# A minibinder against a cytochrome c domain-containing protein

The binder covers a surface of the target, a cytochrome c domain-containing protein, made of two loops, a short stretch of helix and neighbouring strands. The loops offer nonpolar side chains and exposed backbone, the helix a lysine, and the strands a tyrosine among aliphatic and charged residues. The 78-residue binder meets this surface with its helices 2 and 3.

Target sequence: MRFAPLFLLCFGTAFGADSFITKDEYAKLLYENPRGISCAKCHGEKGEGKIIASYKEEGKKRHLETTPIYMLDYARFKKGTQRAKGVMPQYYLTENEIAALYYYLQTINKPKQKEE

Starting binder: SYMEIAKELKELKAEFERLVKKLPPDQARPFLRQFYRLFRMGMKAIKKGGSLRHVVAILATAKFTVESLKDQIAANQQ

Predicted structure:
Amino acid sequence: MRFAPLFLLCFGTAFGADSFITKDEYAKLLYENPRGISCAKCHGEKGEGKIIASYKEEGKKRHLETTPIYMLDYARFKKGTQRAKGVMPQYYLTENEIAALYYYLQTINKPKQKEE
Amino acid sequence: SYMEIAKELKELKAEFERLVKKLPPDQARPFLRQFYRLFRMGMKAIKKGGSLRHVVAILATAKFTVESLKDQIAANQQ
């Protein structure tokens, strides 16, 4: 045995492909699909409100629409998600999930700030 | 009309029941809770002559619930 091969001890680390989800991305995904049932389908992609149905009543066409939710303060937003009335799902969200949803709505609707 | 909305809700219930079987029980639970809540609320409102606006909101939300169910089924198949 005349040759000691140079052992490169390359343990092939399988990179665990952790998805690096930013706070922004997590919040967006949660808004789109919390517990499987989307907020956006009724409230709009940015919480801007949306016409969700049209119908006729006494010969007049009427719209059913949600109002914008992005301008609510945190206390009112939290109350709305915890005390869902009528047709809104009961999601049973954690405090952190409510905060993430609020963060999303504040961030996506923030106007670009300009330097003086 | 109320009669047409009741028919749509019943047809949607049949579609929902066919689709929800495609989810594991723990994923299906939120859809089952929401859909049957809406269905019972809708039939009760129709029977009692509730406002047309209210009954239409229930039907629209039930449709969105089935759409979300379809999205979840498609996501599981990826």
């Amino acid at each position: 045995m005349r040759f000691a091969p140079l052992f490169l001890l390359c343990f092939g680390t399988a990179f665990g492909a952790d998805s690096f989800i930013t706070k922004d991305e997590y919040a967006k995904l949660l808004y789109e699909n919390p517990r499987g049932i989307s907020c956006a389908k009724c409230h709009g992609e940015k919480g801007e409100g949306k016409i969700i149905a049209s119908y006729k009543e006494e010969g007049k066409k009427r719209h059913l629409e949600t109002t914008p939710i992005y301008m609510l303060d945190y206390a009112r937003f939290k109350k709305g998600t915890q005390r869902a009335k009528g047709v809104m799902p009961q999601y049973y969200l954690t405090e952190n999930e409510i905060a993430a949803l609020y963060y999303y709505l504040q961030t996506i609707n923030k106007p670009k700030q300009k330097e003086e | 009309s109320y009669m047409e909305i009741a028919k749509e809700l019943k047809e949607l219930k049949a579609e929902f029941e066919r689709l929800v079987k495609k989810l594991p029980p723990d994923q299906a639970r939120p859809f089952l809770r929401q859909f049957y809540r809406l269905f019972r609320m809708g039939m009760k409102a129709i029977k009692k002559g509730g406002s047309l606006r209210h009954v239409v909101a229930i039907l629209a939300t039930a449709k969105f619930t089935v759409e979300s169910l379809k999205d979840q089924i498609a996501a599981n198949q990826q």

All structures and effects described here are predictions from models, with no experiment to confirm them. Each mutant is built from and compared with the working design, which is the best design up to that point and initially the starting binder.

## M41K

Binder M41, in helix 2, only grazes G86 in a target loop. Replacing it with lysine leaves predicted binding essentially unchanged, and methionine stays. The lysine makes the same marginal contact, probably too little for the added charge to matter.

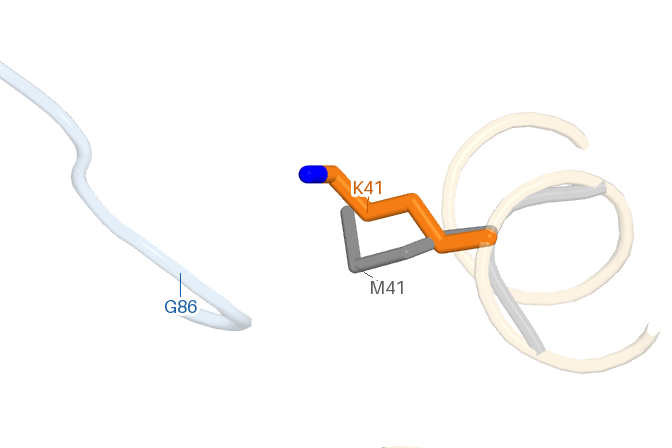
M41K beside target G86, with the old side chain in gray, the new one in orange and the target in blue. Each close-up shows one of several predicted models, with close polar atoms joined by dashes; a bond that most other predictions lack is treated as absent in the text.

## S68Q

In helix 3, binder S68 lies just within reach of target G36, I37, S38 and K41. With glutamine here, the modelled interaction is about as strong as before, so the substitution is not kept. The longer side chain rests against target I37, S38 and K41, while the salt bridge to that lysine passes from binder D71 to E67. The result looks more like a rearrangement than a net gain.

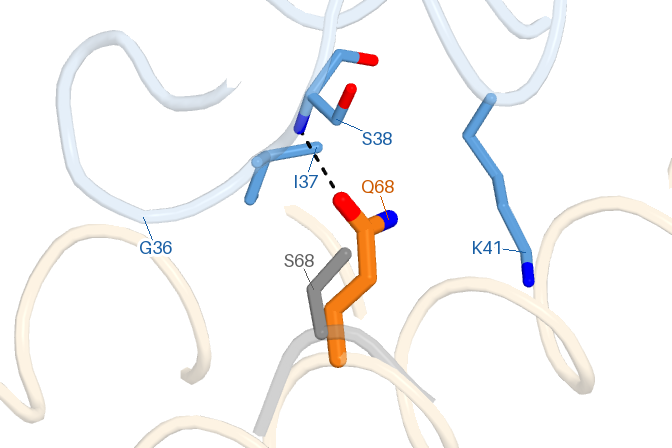
S68Q with target G36, I37, S38 and K41.

## Q34M + R53L + T61N

Binder Q34 lies against target I37 and P89 and hydrogen-bonds to the backbone of V87. Binder R53 and T61 contact target L64 and V87, respectively. Changing all three is predicted to diminish binding sharply, and the mutant is dropped. It has no reliable modelled placement on the target, so its contacts cannot be read. Methionine's inability to form glutamine's side-chain hydrogen bond is one possible cause, but no single substitution can be blamed.

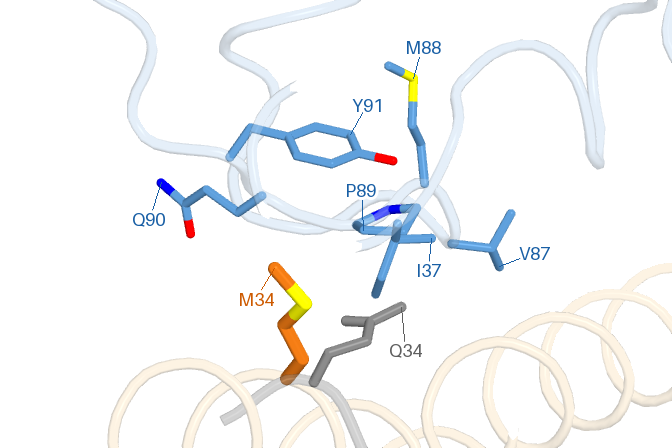
The Q34M substitution with target I37 and the stretch from V87 to Y91.

## T61S

Binder T61 sits against target V87, and serine takes away its methyl group. Predicted binding holds steady, and the working design keeps threonine. Serine still reaches the valine, and binder S68 gains a hydrogen bond to the backbone of target S38. The methyl group appears dispensable.

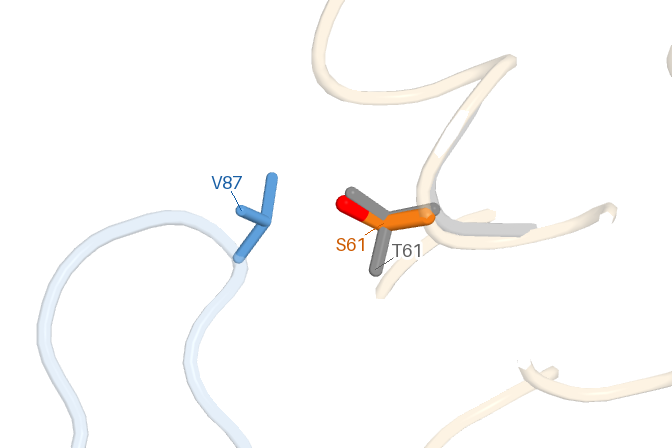
T61S next to target V87.

## V56L + T61L + E67H

Along helix 3, binder V56 contacts target Y55, T61 contacts target V87, and E67 brushes target K41. The modelled interaction gets weaker with these substitutions, and none is kept. Both leucines preserve the old contacts, binder L61 also reaches target I52, and the histidine remains peripheral. The contacts do not explain the decline.

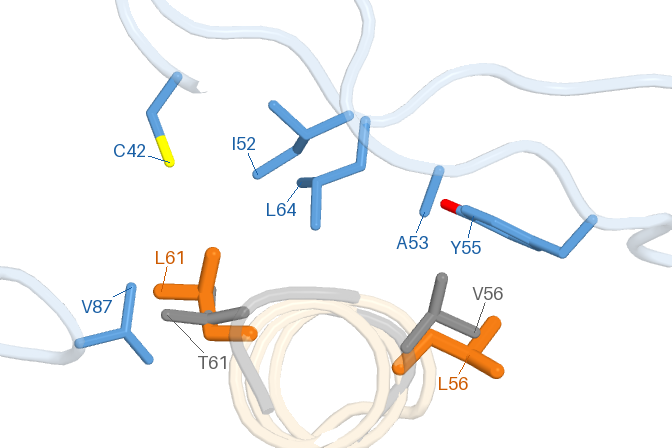
V56L and T61L amid target residues including I52, Y55, L64 and V87.

## R53K

Binder R53, in helix 3, leans on L64 in a target strand. Lysine makes no appreciable difference to predicted binding, so arginine remains. The contact survives, presumably because either residue can lay a long aliphatic stem against the leucine.

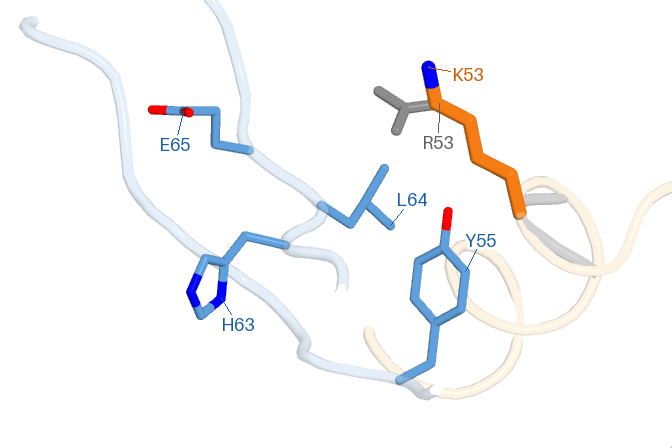
R53K with target Y55, H63, L64 and E65.

## A75R

Binder A75, near the end of helix 3, has no consistent contact with the target. Arginine here is predicted to boost binding greatly and enters the working design. It reaches target N33, across a gap that alanine seems too short to span. Elsewhere, binder P30 meets target R35, binder E67 settles against target K41, and binder R37 adds a hydrogen bond to the backbone of target V87. Extending the edge of the interface may help seat both helices.

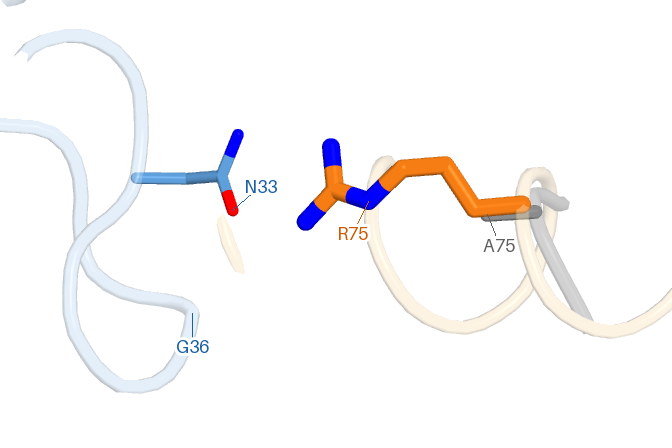
A75R with target N33 and G36.

## F64L

The ring of binder F64, in helix 3, lies against target K41, C42 and I52. The modelled interaction gets stronger with leucine, which is carried forward alongside R75. Leucine keeps the contacts with target K41 and I52 but gives up C42, while binder V56 picks up the target's L64. A smaller nonpolar side chain may let the helix fit more comfortably against the strands.

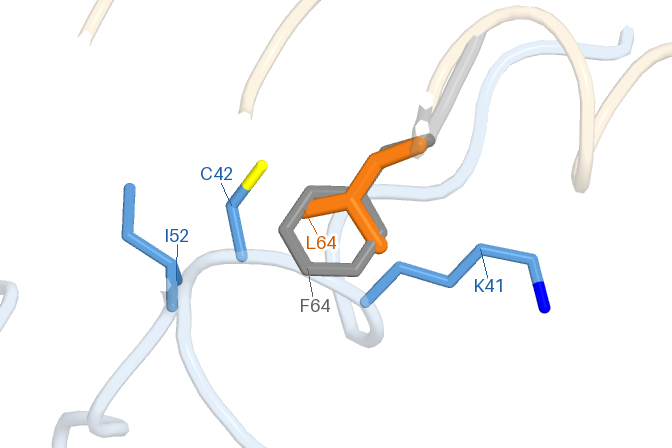
F64L with target K41, C42 and I52.

## F31L + Q34W + L64Q

Binder F31 covers target G36 and I37, while binder Q34 touches target I37 and P89 and bonds to the V87 backbone. Binder L64 rests on target K41 and I52. Together, the substitutions make the modelled interaction much weaker and are discarded.

Binder L31 no longer covers target G36, tryptophan lacks the backbone hydrogen bond, and binder Q64 trades target I52 for C42. Binder P30 and R33 also lose their contacts with target R35 and Y92. Helix 2 seems to sit less well on the loops, though each substitution's share is unknown.

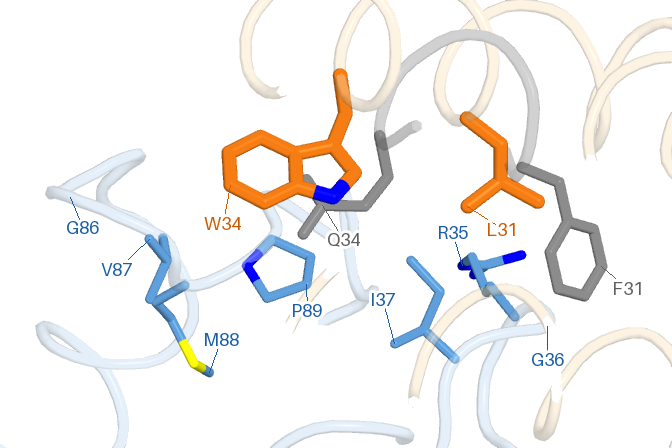
Q34W and F31L with target R35 to I37 and G86 to P89.

## I58L

In the working design, binder I58 in helix 3 makes only glancing contact with target V87. Leucine neither boosts nor diminishes predicted binding noticeably, and is not adopted. It sits more fully against the valine, but binder R37 loses its hydrogen bond to that residue's backbone. Small gains and losses may cancel.

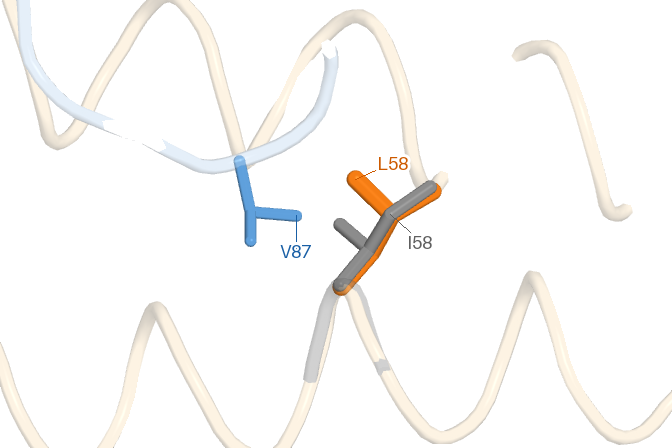
I58L beside target V87.

## P30N + Q34Y + L52K

Binder P30 contacts target R35, binder Q34 bridges the two target loops, and binder L52 lies on target Y55 and E57. This combination is predicted to diminish binding, so the working design stands.

Asparagine only skims target R35 and I37. Tyrosine retains the contacts of glutamine, including a bond to the target V87 backbone. Lysine stays on target Y55 but exchanges the E57 contact for a hydrogen bond to the K56 backbone. Poorer nonpolar packing at binder positions 30 and 52 could be responsible, although a cost from the bulky tyrosine cannot be excluded.

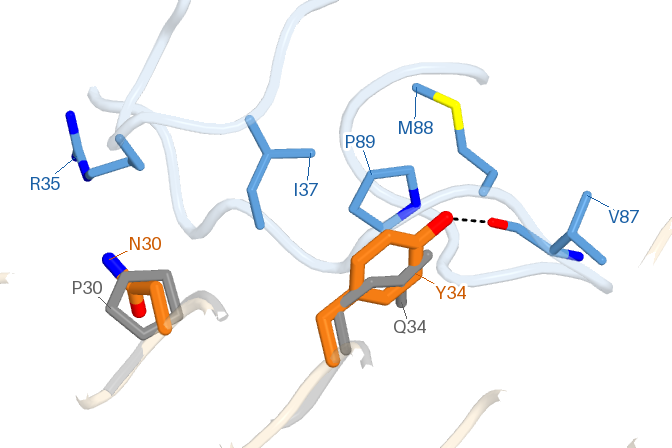
Q34Y and P30N with target R35, I37, V87, M88 and P89.

## M41L

Binder M41 now rests against target G86. The modelled interaction stays at much the same strength with leucine, and methionine is retained. The shorter side chain hardly reaches the glycine. Taken with the earlier lysine mutant, this suggests that the contact contributes little.

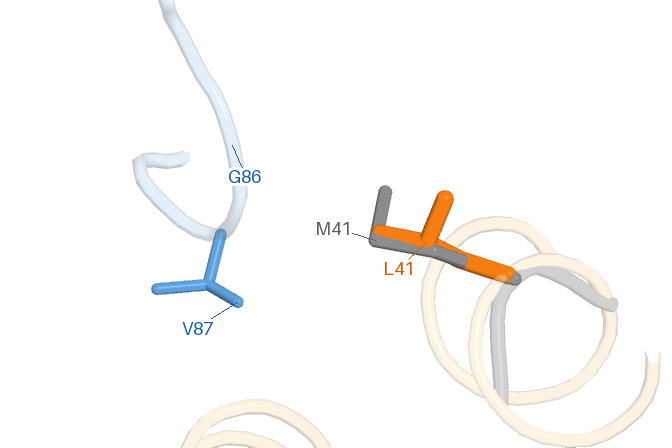
M41L with target G86 and V87.

## R37L

From helix 2, binder R37 hydrogen-bonds to the backbone of target G86, V87 and M88. Leucine is predicted to diminish binding and is set aside. It makes no lasting contact with the target. Arginine probably suits this site because it is long and can donate hydrogen bonds to exposed loop carbonyls, which a hydrocarbon side chain cannot do.

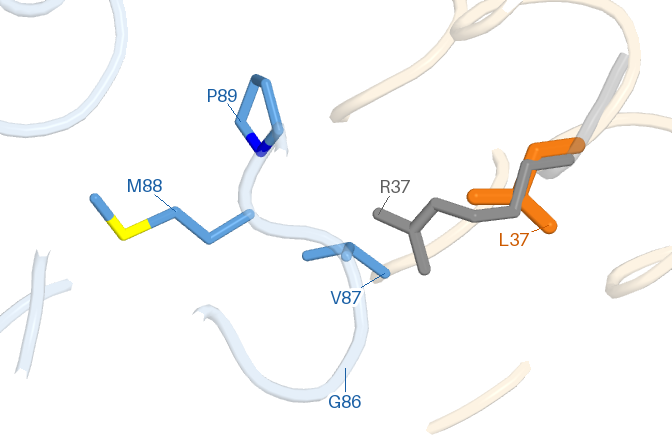
R37L with the target loop from G86 to P89.

## L38H

Binder L38, also in helix 2, makes a nonpolar contact with target V87. With histidine the modelled interaction gets far weaker, so leucine stays.

Histidine touches target V87 and P89 and bonds to the V87 backbone. Meanwhile, binder Q34 and R37 lose their own bonds to that residue and form new ones to the backbone of target Q90 and A84, respectively. The likely costs are burying a polar ring beside a valine and disturbing the neighbouring hydrogen bonds. A new hydrogen bond need not mean a better interface.

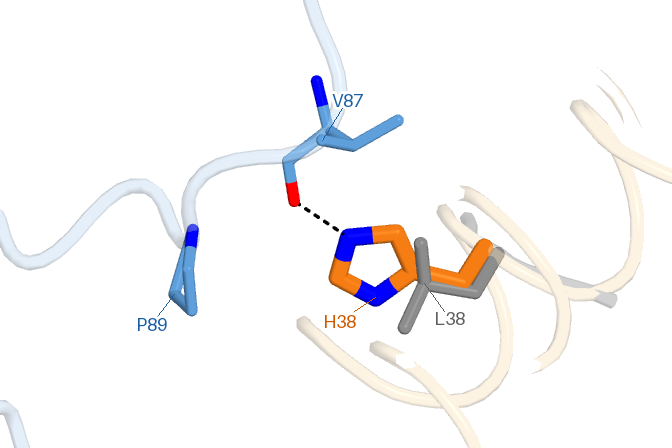
L38H with target V87 and P89.

## V56Q + A57K + S68N

On helix 3, binder V56 contacts target Y55 and L64, and binder A57 lightly touches target L64 and V87. Binder S68 by now hydrogen-bonds to the backbone of target S38. The three substitutions are predicted to boost binding, and all join the working design.

Asparagine keeps the backbone bond and adds packing against target I37 and K41. Lysine lies against target V87, while glutamine holds Y55 but releases L64. Binder R37 loses its bond to target V87, and binder E67 its packing on target K41. Closer coverage of the loops by the new side chains may outweigh these losses, but the gain can be credited only to the set.

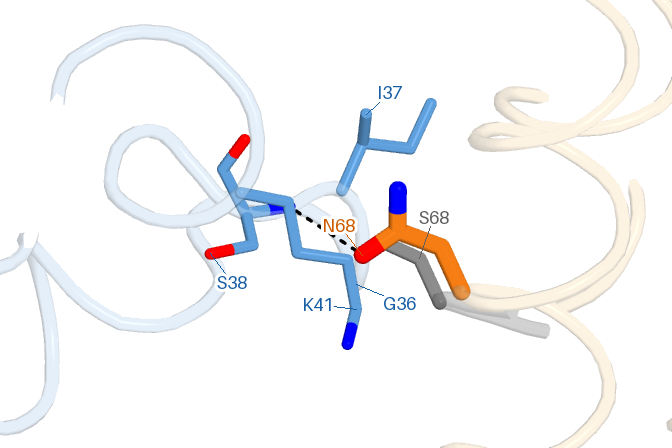
S68N with target G36, I37, S38 and K41.

## F31I

The ring of binder F31, in helix 2, spans target G36 and I37. Isoleucine makes the modelled interaction weaker and is not kept. It touches target G36 but misses I37. Binder N68 also shifts, leaving target I37 and S38 to hydrogen-bond with N33 and the G36 backbone. The broad ring probably covers this loop better than a branched side chain does, and may help keep the asparagine in place.

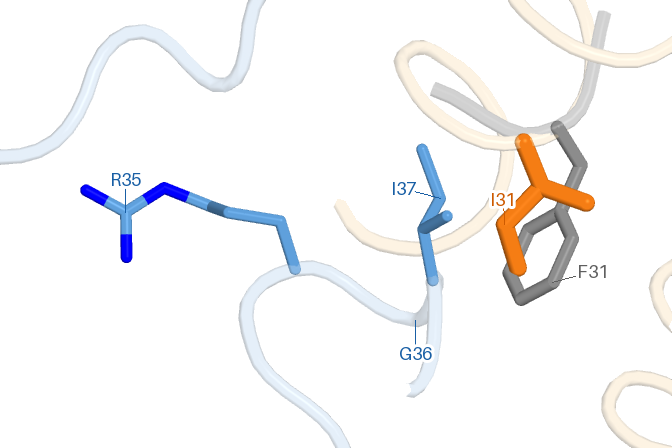
F31I with target R35, G36 and I37.

## V56Q + A57K + F64L + S68N + A75R

The best design overall carries these five substitutions, all in helix 3. Its interface is modelled with confidence, and its predicted binding is much stronger than that of the starting binder.

Final binder: SYMEIAKELKELKAEFERLVKKLPPDQARPFLRQFYRLFRMGMKAIKKGGSLRHVQKILATAKLTVENLKDQIARNQQ

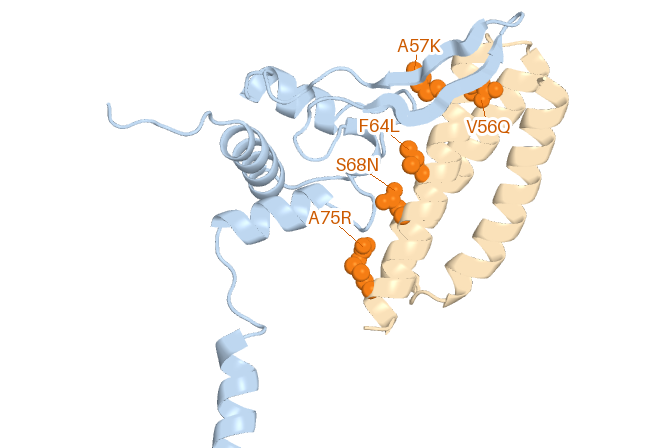
The whole final complex, with the target in pale blue, the binder in pale orange and the side chains that differ from the start as orange spheres.

## What the predictions favor

On binder helix 2, the predictions favor nonpolar cover for the target's loops combined with hydrogen bonds to their backbone. That means an aromatic F31 over target G36 and I37, an aliphatic L38 against target V87, and R37 as a long donor to the backbone around G86 and M88. Binder Q34 also appears worth preserving, though it is only ever changed alongside other residues.

On helix 3, they favor leucine over phenylalanine at position 64, facing target K41 and I52, and an arginine at 75 that reaches target N33. Binder Q56, K57 and N68 are favored as a group. Binder positions 41, 53 and 58 tolerate the substitutions tried, and 61 accepts serine.

The changes to avoid are those that shorten the reach of binder F31, remove the donor groups of R37, or put a polar ring in place of L38. Extra contacts alone are a poor guide, especially when they displace hydrogen bonds already made to the target's loops.